Fifteen-word summaries aside: an antibody against a Micromonosporaceae flavin reductase

The target is a flavin reductase from Micromonosporaceae, possibly just one domain of it: MTAHVPVRPSWACAACAEDWPCDVRRAELAAEPRTSVMVFLAGHFGEAVGDLPAVPVGELYRRFLGGSSTAPARDNAKPWRRR

The starting binder is an antibody Fv, with a heavy chain (HC) and a light chain (LC): VH: EVQLVESGGGLIQPGGSLRLSCAASGLTVSINRMSWVRQAPGKGLEWVSVIVQDGSAKYADSVKGRFTISRDNSKNTLYLQMNSLRAEDTAVYYCARSISGRYSWGQGTLVTVSS VL: DIQMTQSPSSLSASVGDRVTITCQASQDILTALNWYQQKPGKAPKLLIYDATSLETGVPSRFSGSGSGTDFTFTISSLQPEDIATYYCQQSYELPKTFGQGTRLEIK

Predicted starting complex, target first:
Amino acid sequence: MTAHVPVRPSWACAACAEDWPCDVRRAELAAEPRTSVMVFLAGHFGEAVGDLPAVPVGELYRRFLGGSSTAPARDNAKPWRRR
Amino acid sequence: EVQLVESGGGLIQPGGSLRLSCAASGLTVSINRMSWVRQAPGKGLEWVSVIVQDGSAKYADSVKGRFTISRDNSKNTLYLQMNSLRAEDTAVYYCARSISGRYSWGQGTLVTVSS
Amino acid sequence: DIQMTQSPSSLSASVGDRVTITCQASQDILTALNWYQQKPGKAPKLLIYDATSLETGVPSRFSGSGSGTDFTFTISSLQPEDIATYYCQQSYELPKTFGQGTRLEIK
């Protein structure tokens, strides 16, 4: 059993090496109450802003807090939404 | 459009070294998860290594201590330094970008390790 | 490490046939499974991601299903251009691992 937790300061997933929160972690969190998930991810967003100063804050916001769990197929270096 | 073009493959004797290159266009290597995946002739695919945004890397057990993944941001190029090569390292080596666990592949470069 | 076992290793089918390939993971990987097509001398091409989602530009005759440990890839009506080797790949954890491949031929 592998924990999908962030490795700081890169914020890569410890298990799969994808950007955390990774798709596996998002699937796990989908079973939790939405407000609890938002609080949890907001705390991590704040930590990520401090760890990743080269990444625009709006991109980190979309990555952690940007809404729906459905991922578009054409993701690049940015999360799911335009800034 | 994303393009990944590998080079640097060839024939080498066991114990030798090679450095593979992967020139990228349509993506920025330093802000993506970049991987090497290899395929021995007539065989399946095997993940080799990944480098993530902060430059940290992970390796398959079969290559740890012998291979080093790296990048040059000014050239937008990914590298694989392969030392102490063995016959079982013979394969086509693919450069790949990972998005959400799925790979987007280059064309591959053949490395043959033979006496 | 997560082992991925594909069945069958090879198969022959006629144009228009429904083709089914299975992939079994050695542990629960949720839906973290991808399917690739590889033609001789070429790099793999992604067809299906996250077990069931069709990659952009991929014909709708290709589909995937399953979750957990058992996954299925289907070609609803085989076309001549579908001659290739097909691989499943788990994306649940490192090392990312692949099935051994299924070689598909036209009769």

Nothing here is measured: every structure and outcome is a computed prediction. Numbering is sequential along each chain, and antibody residues always carry HC or LC.

The site is mostly loop. The target's A12 to C22 stretch contains the acidic pair E18 and D19 and leads into a helix bearing D23 and V24. At the start, the HC loops meet target S10, A12, E18, D19 and D23, while CDR-L3 lies along target A15 to E18 and also reaches T2, H4 and V24. Each step mutates the best design so far, the incumbent, and is compared with it.

Step 1. What does reversing a charge in CDR-L3 do, with LC E93->R?

Result: it scores level with the incumbent and is not kept. The glutamate hydrogen-bonds to target T2 and rests against A15. Arginine keeps the A15 contact and trades the bond for packing against target M1, so neither charge seems preferred here.

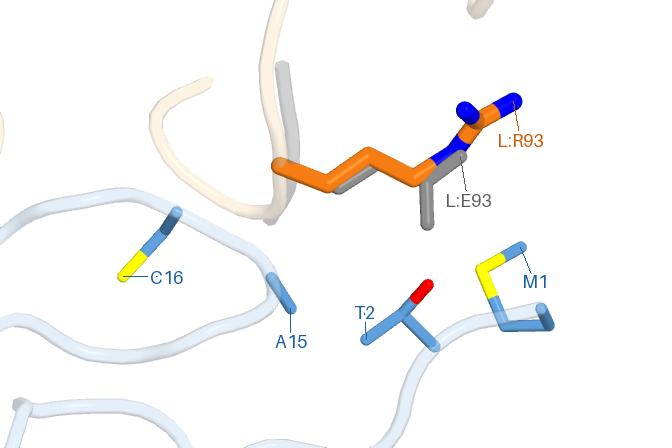
LC E93->R near target M1, T2, A15 and C16, with the old side chain gray, the new one orange and the target's residues blue. Here and below, any dashes link polar atoms that lie close in one sampled model; the description keeps to bonds found in a majority of the models.

Step 2. How does a hydrophobic side chain fare in CDR-H1, with HC N32->M?

Result: predicted binding is about the same, and the incumbent stays. Neither asparagine nor methionine makes a lasting contact with the target.

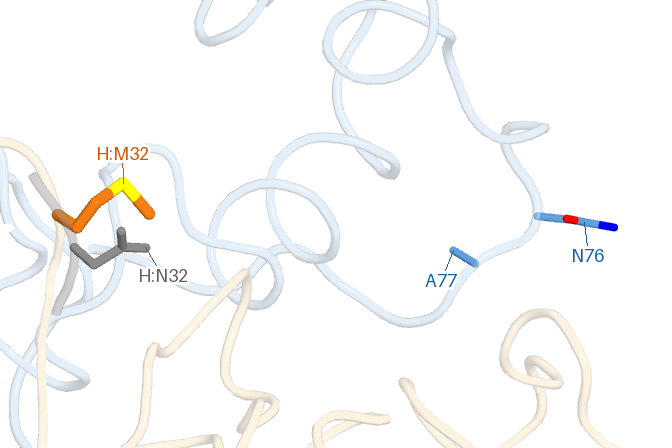
HC N32->M with target N76 and A77.

Step 3. What about LC T56->N, a polar swap in CDR-L2?

Result: another tie, so the mutation is dropped. The binder's placement shifts, but neither residue touches the target consistently.

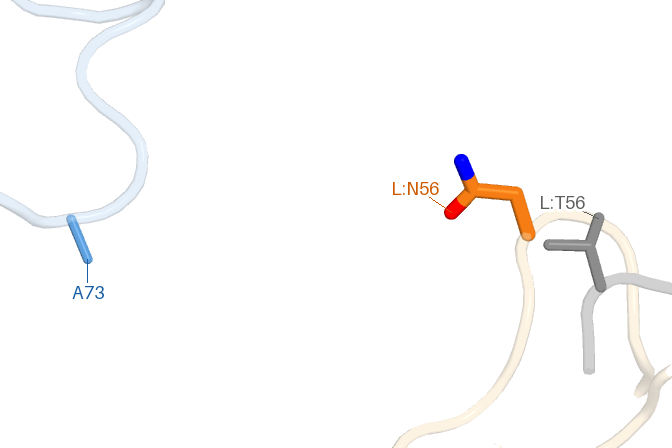
LC T56->N with target A73.

Step 4. Does a long, positive side chain make a difference, with HC N32->R?

Result: it scores on a par with the incumbent, which stands. Where asparagine has no steady partner, arginine forms salt bridges with target E59 and D75 and a hydrogen bond to the R74 backbone, and the pose moves. These contacts do not explain the tie, though exposed salt bridges often gain little over contact with water.

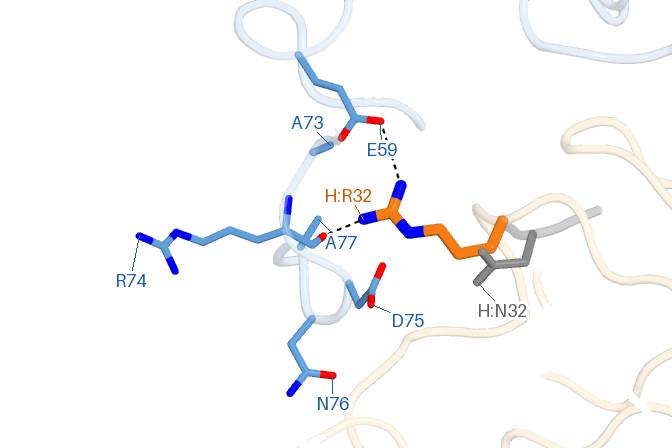
HC N32->R with target E59 and A73 to A77.

Step 5. What happens when LC K96->T shortens a CDR-L3 side chain and removes its charge?

Result: predicted affinity hardly changes, and the lysine stays. It forms a salt bridge with target E18, lies against C16 and hydrogen-bonds to the C16 backbone. Threonine loses all of this as the binder shifts. The lost contacts would suggest a cost, yet none shows up in this design.

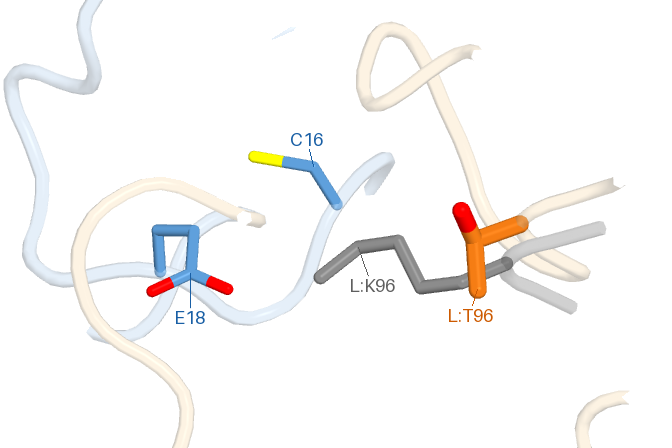
LC K96->T with target C16 and E18.

Step 6. How does the combination HC L27->Y + HC V52->E + LC A32->P do?

Result: it scores below the incumbent and is discarded. No reliable placement of the binder emerges, so the new contacts are unknown. Beforehand, HC V52 in CDR-H2 sits against target A12, LC A32 in CDR-L1 grazes target V24, and HC L27 in CDR-H1 has no stable contact. A charge facing a methyl group could be costly, as could a proline constraining a loop, but the effects cannot be separated.

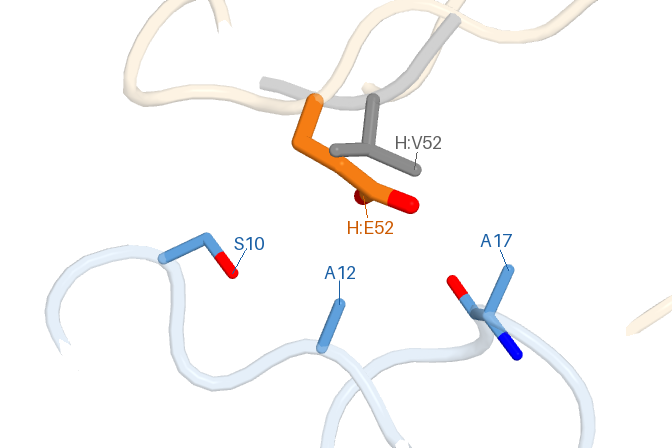
HC V52->E with target S10, A12 and A17.

Step 7. What does an aromatic ring in CDR-H1 do, with HC I31->Y?

Result: the design scores about even and is set aside. Isoleucine has no regular contact, whereas tyrosine lies against target P79 and W80. In the shifted pose, LC Y92 also meets target M1. The added packing is near the target's two ends, which may be too mobile to offer much.

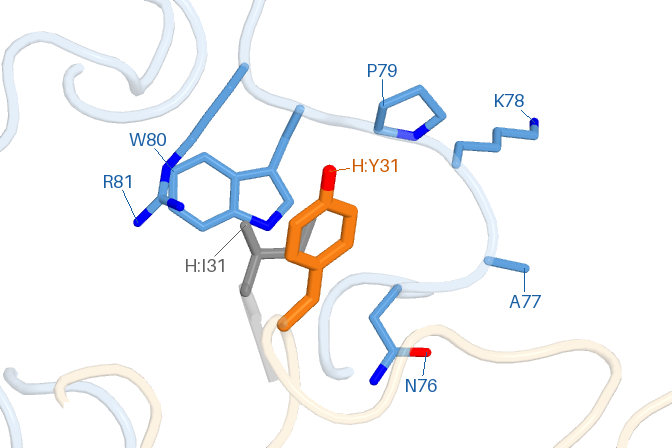
HC I31->Y with target N76 to R81, including P79 and W80.

Step 8. And a more flexible hydrophobic residue in CDR-H3, HC I99->M?

Result: there is no clear change in predicted binding, so isoleucine remains. The pose moves, but both side chains only brush target E18.

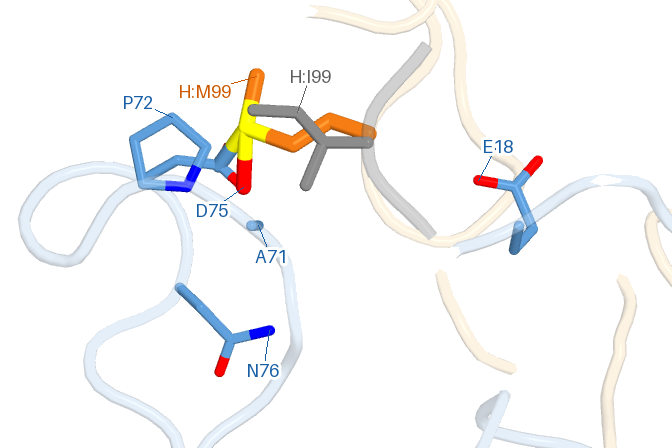
HC I99->M with target E18, A71, P72, D75 and N76.

Step 9. What comes of HC R33->N, in CDR-H1 facing the acidic pair?

Result: the mutant is predicted to bind more tightly and becomes the incumbent. Arginine lies across target E18 and D19 and forms a salt bridge with D19. Asparagine replaces this with a hydrogen bond to D19, and the binder repositions. A plausible reading is that a compact polar side chain lets the loop seat better while still giving the carboxylate a partner.

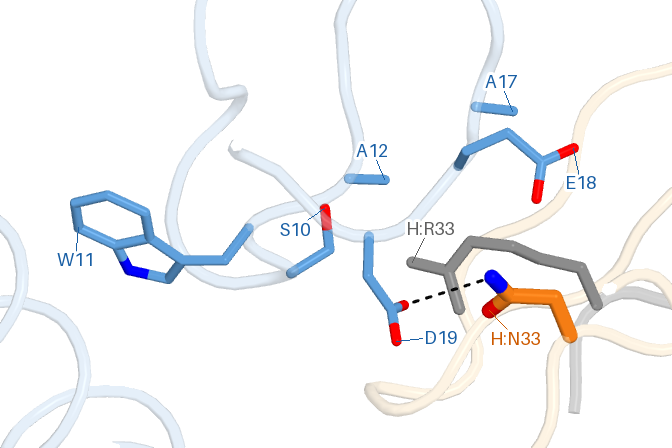
HC R33->N with target S10 to A12 and A17 to D19.

Step 10. How does the same position take a large aromatic residue, HC N33->W?

Result: it scores far below the incumbent, and asparagine stays. The design that hydrogen-bonds to target D19 gives way to one with no dependable pose. Together with the arginine comparison, this suggests limited room here, especially for a rigid, mostly nonpolar ring.

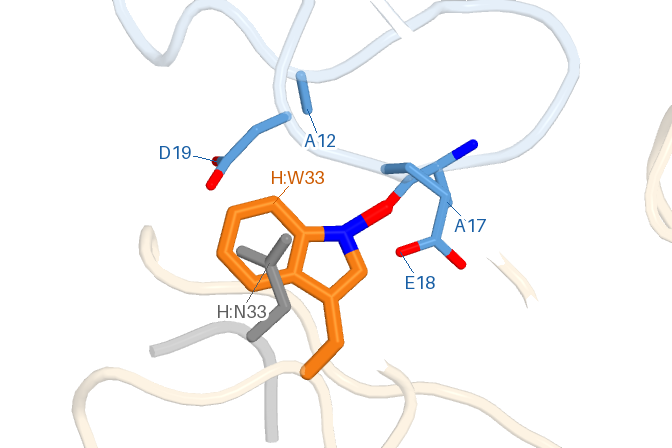
HC N33->W with target A12, A17, E18 and D19.

Step 11. What is the effect of HC D54->S + HC S98->K + LC E93->Q?

Result: predicted binding is much weaker, and none of these is kept. In CDR-H2, serine still touches target S10 but loses the aspartate's hydrogen bond to its backbone. In CDR-H3, lysine replaces the serine's hydrogen bond to target E18 with packing and a salt bridge. LC Q93 rests on target A15 as the glutamate does, and the pose shifts. Lysine may crowd E18, which already pairs with LC K96, but no variant tests that mutation alone.

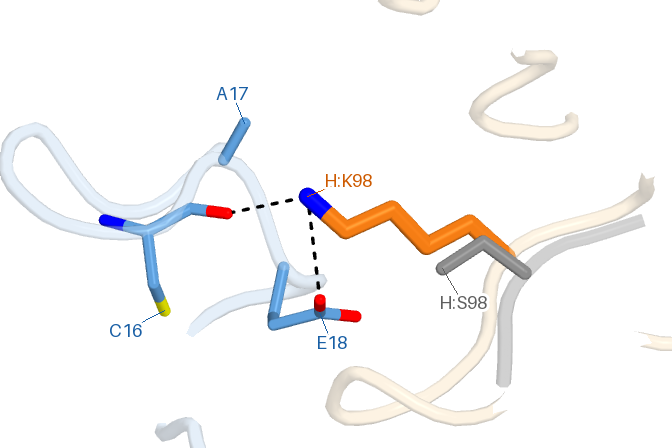
HC S98->K with target C16, A17 and E18.

Step 12. What about HC D54->Q + LC L30->I + LC A32->S, spanning CDR-H2 and CDR-L1?

Result: this set scores above the incumbent and replaces it. Glutamine gives up the bond to the target S10 backbone but keeps the packing, reaches target L52 and hydrogen-bonds to the target D51 backbone. In the adjusted pose, HC Q53 also meets L52. LC I30 settles against target V24, where leucine only skims V24 and A27, while LC S32 touches V24 as lightly as alanine does. Fuller contact with these hydrophobic target residues may explain the gain, though credit belongs to the set.

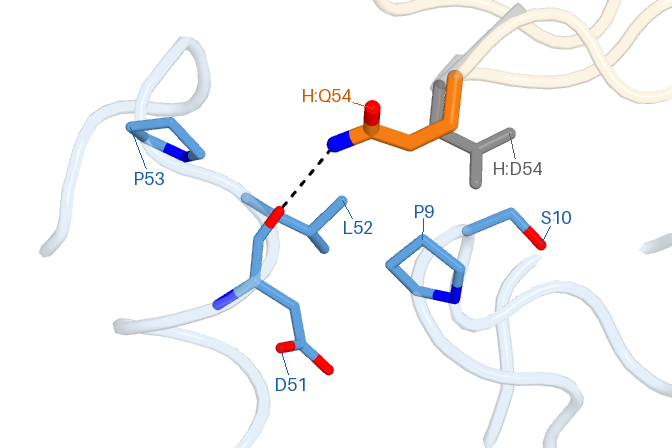
HC D54->Q with target P9, S10, D51, L52 and P53.

Step 13. What does a longer polar side chain do in CDR-H3, with HC S100->Q?

Result: tighter binding is predicted, making this the new incumbent. Serine at this point offers only a backbone hydrogen bond to target E18. Glutamine retains it, adds hydrogen bonds to the backbones of target D19 and D23, and lies against C22 and D23. Its length probably lets the amide reach main-chain groups that serine cannot, where the loop enters the helix.

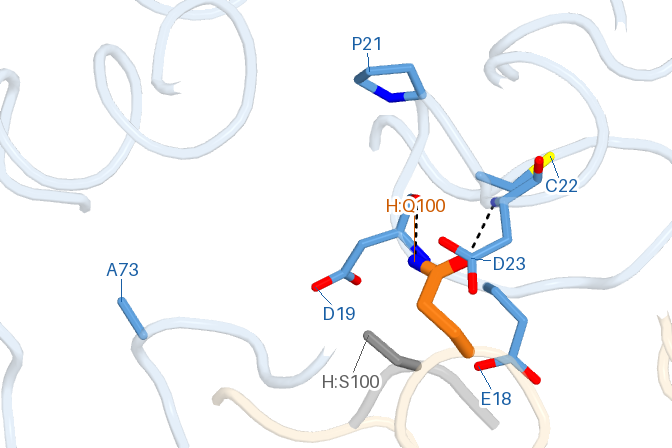
HC S100->Q with target E18, D19, P21, C22, D23 and A73.

Step 14. How do more hydrophobic side chains fare in HC G26->Y + HC Q54->M + LC K96->L?

Result: the incumbent holds, as this design is predicted to bind more weakly. HC position 26, in CDR-H1, goes from grazing target D75 to grazing N76. Methionine covers target S10 and L52 just as glutamine does. Leucine loses the lysine's contacts with target C16 and E18, and LC I30 comes away from target V24. Losing the lysine is a tempting explanation, but threonine there is neutral in step 5, so the cause stays open.

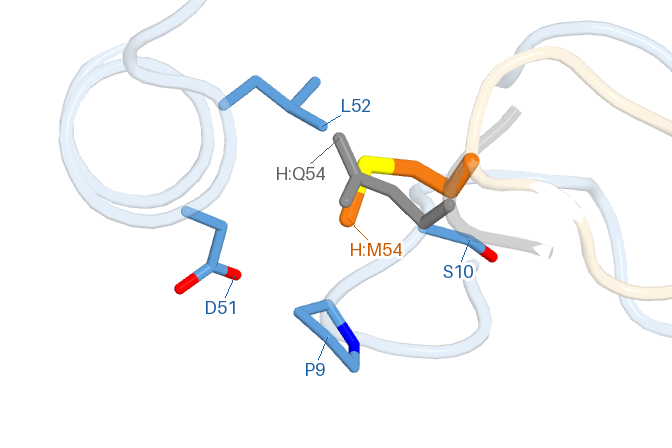
HC Q54->M with target P9, S10, D51 and L52.

Step 15. What happens when LC Y92->N swaps a CDR-L3 ring for a small amide?

Result: it scores below the incumbent, so tyrosine stays. The backbone hydrogen bond to target H4 survives, but the packing against target V24 goes, and LC I30 loses V24 too. The ring likely both covers this valine and helps hold the neighboring CDR-L1 contact in place.

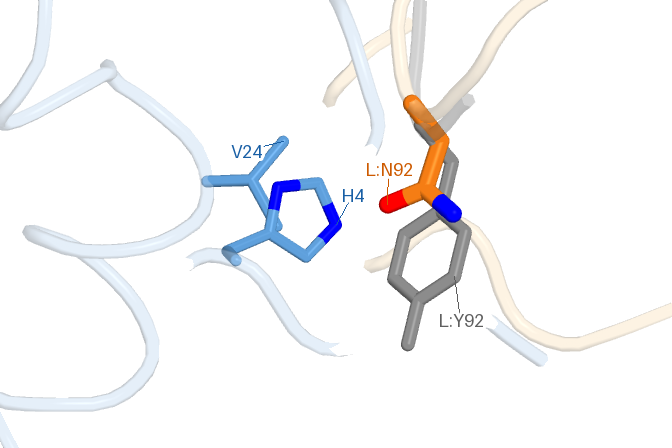
LC Y92->N with target H4 and V24.

The best design is the one from step 13, carrying HC R33->N + HC D54->Q + HC S100->Q + LC L30->I + LC A32->S. It scores far above the start, and its interface is predicted with confidence.

Its sequence is: VH: EVQLVESGGGLIQPGGSLRLSCAASGLTVSINNMSWVRQAPGKGLEWVSVIVQQGSAKYADSVKGRFTISRDNSKNTLYLQMNSLRAEDTAVYYCARSIQGRYSWGQGTLVTVSS VL: DIQMTQSPSSLSASVGDRVTITCQASQDIITSLNWYQQKPGKAPKLLIYDATSLETGVPSRFSGSGSGTDFTFTISSLQPEDIATYYCQQSYELPKTFGQGTRLEIK

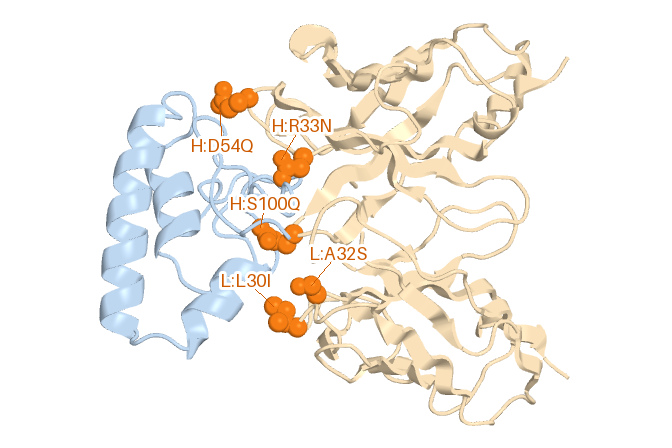
The final complex, with the target pale blue, the binder pale orange and side chains that differ from the start as orange spheres.

So what does this target want? Around its acidic pair, the predictions favor neutral hydrogen-bonding residues: a compact asparagine at HC 33 for target D19, and a longer glutamine at HC 100 for the D19 and D23 backbones. Target E18 is held by HC S98, backbone bonds from HC Q100 and HC G101, and LC K96, although an earlier design tolerates losing that lysine.

Around this polar center, the predictions favor hydrophobic cover for target V24 from LC Y92 and LC I30, with the tyrosine ring the best supported. HC Q54 spans target S10 and L52, HC V52 meets target A12, and LC L94 pairs backbone to backbone with target A15 while resting on C16 and A17. HC I99 meets target P72, and HC R102 and framework LC Y49 meet target T70, though the value of these contacts is untested.

The predictions argue against bulk at HC 33 and against trading the LC 92 ring for a small polar group. Glutamate at HC 52 and lysine at HC 98 deserve caution, but appear only alongside other mutations. Extra salt bridges and contacts with the target's ends bring no predicted gain in themselves.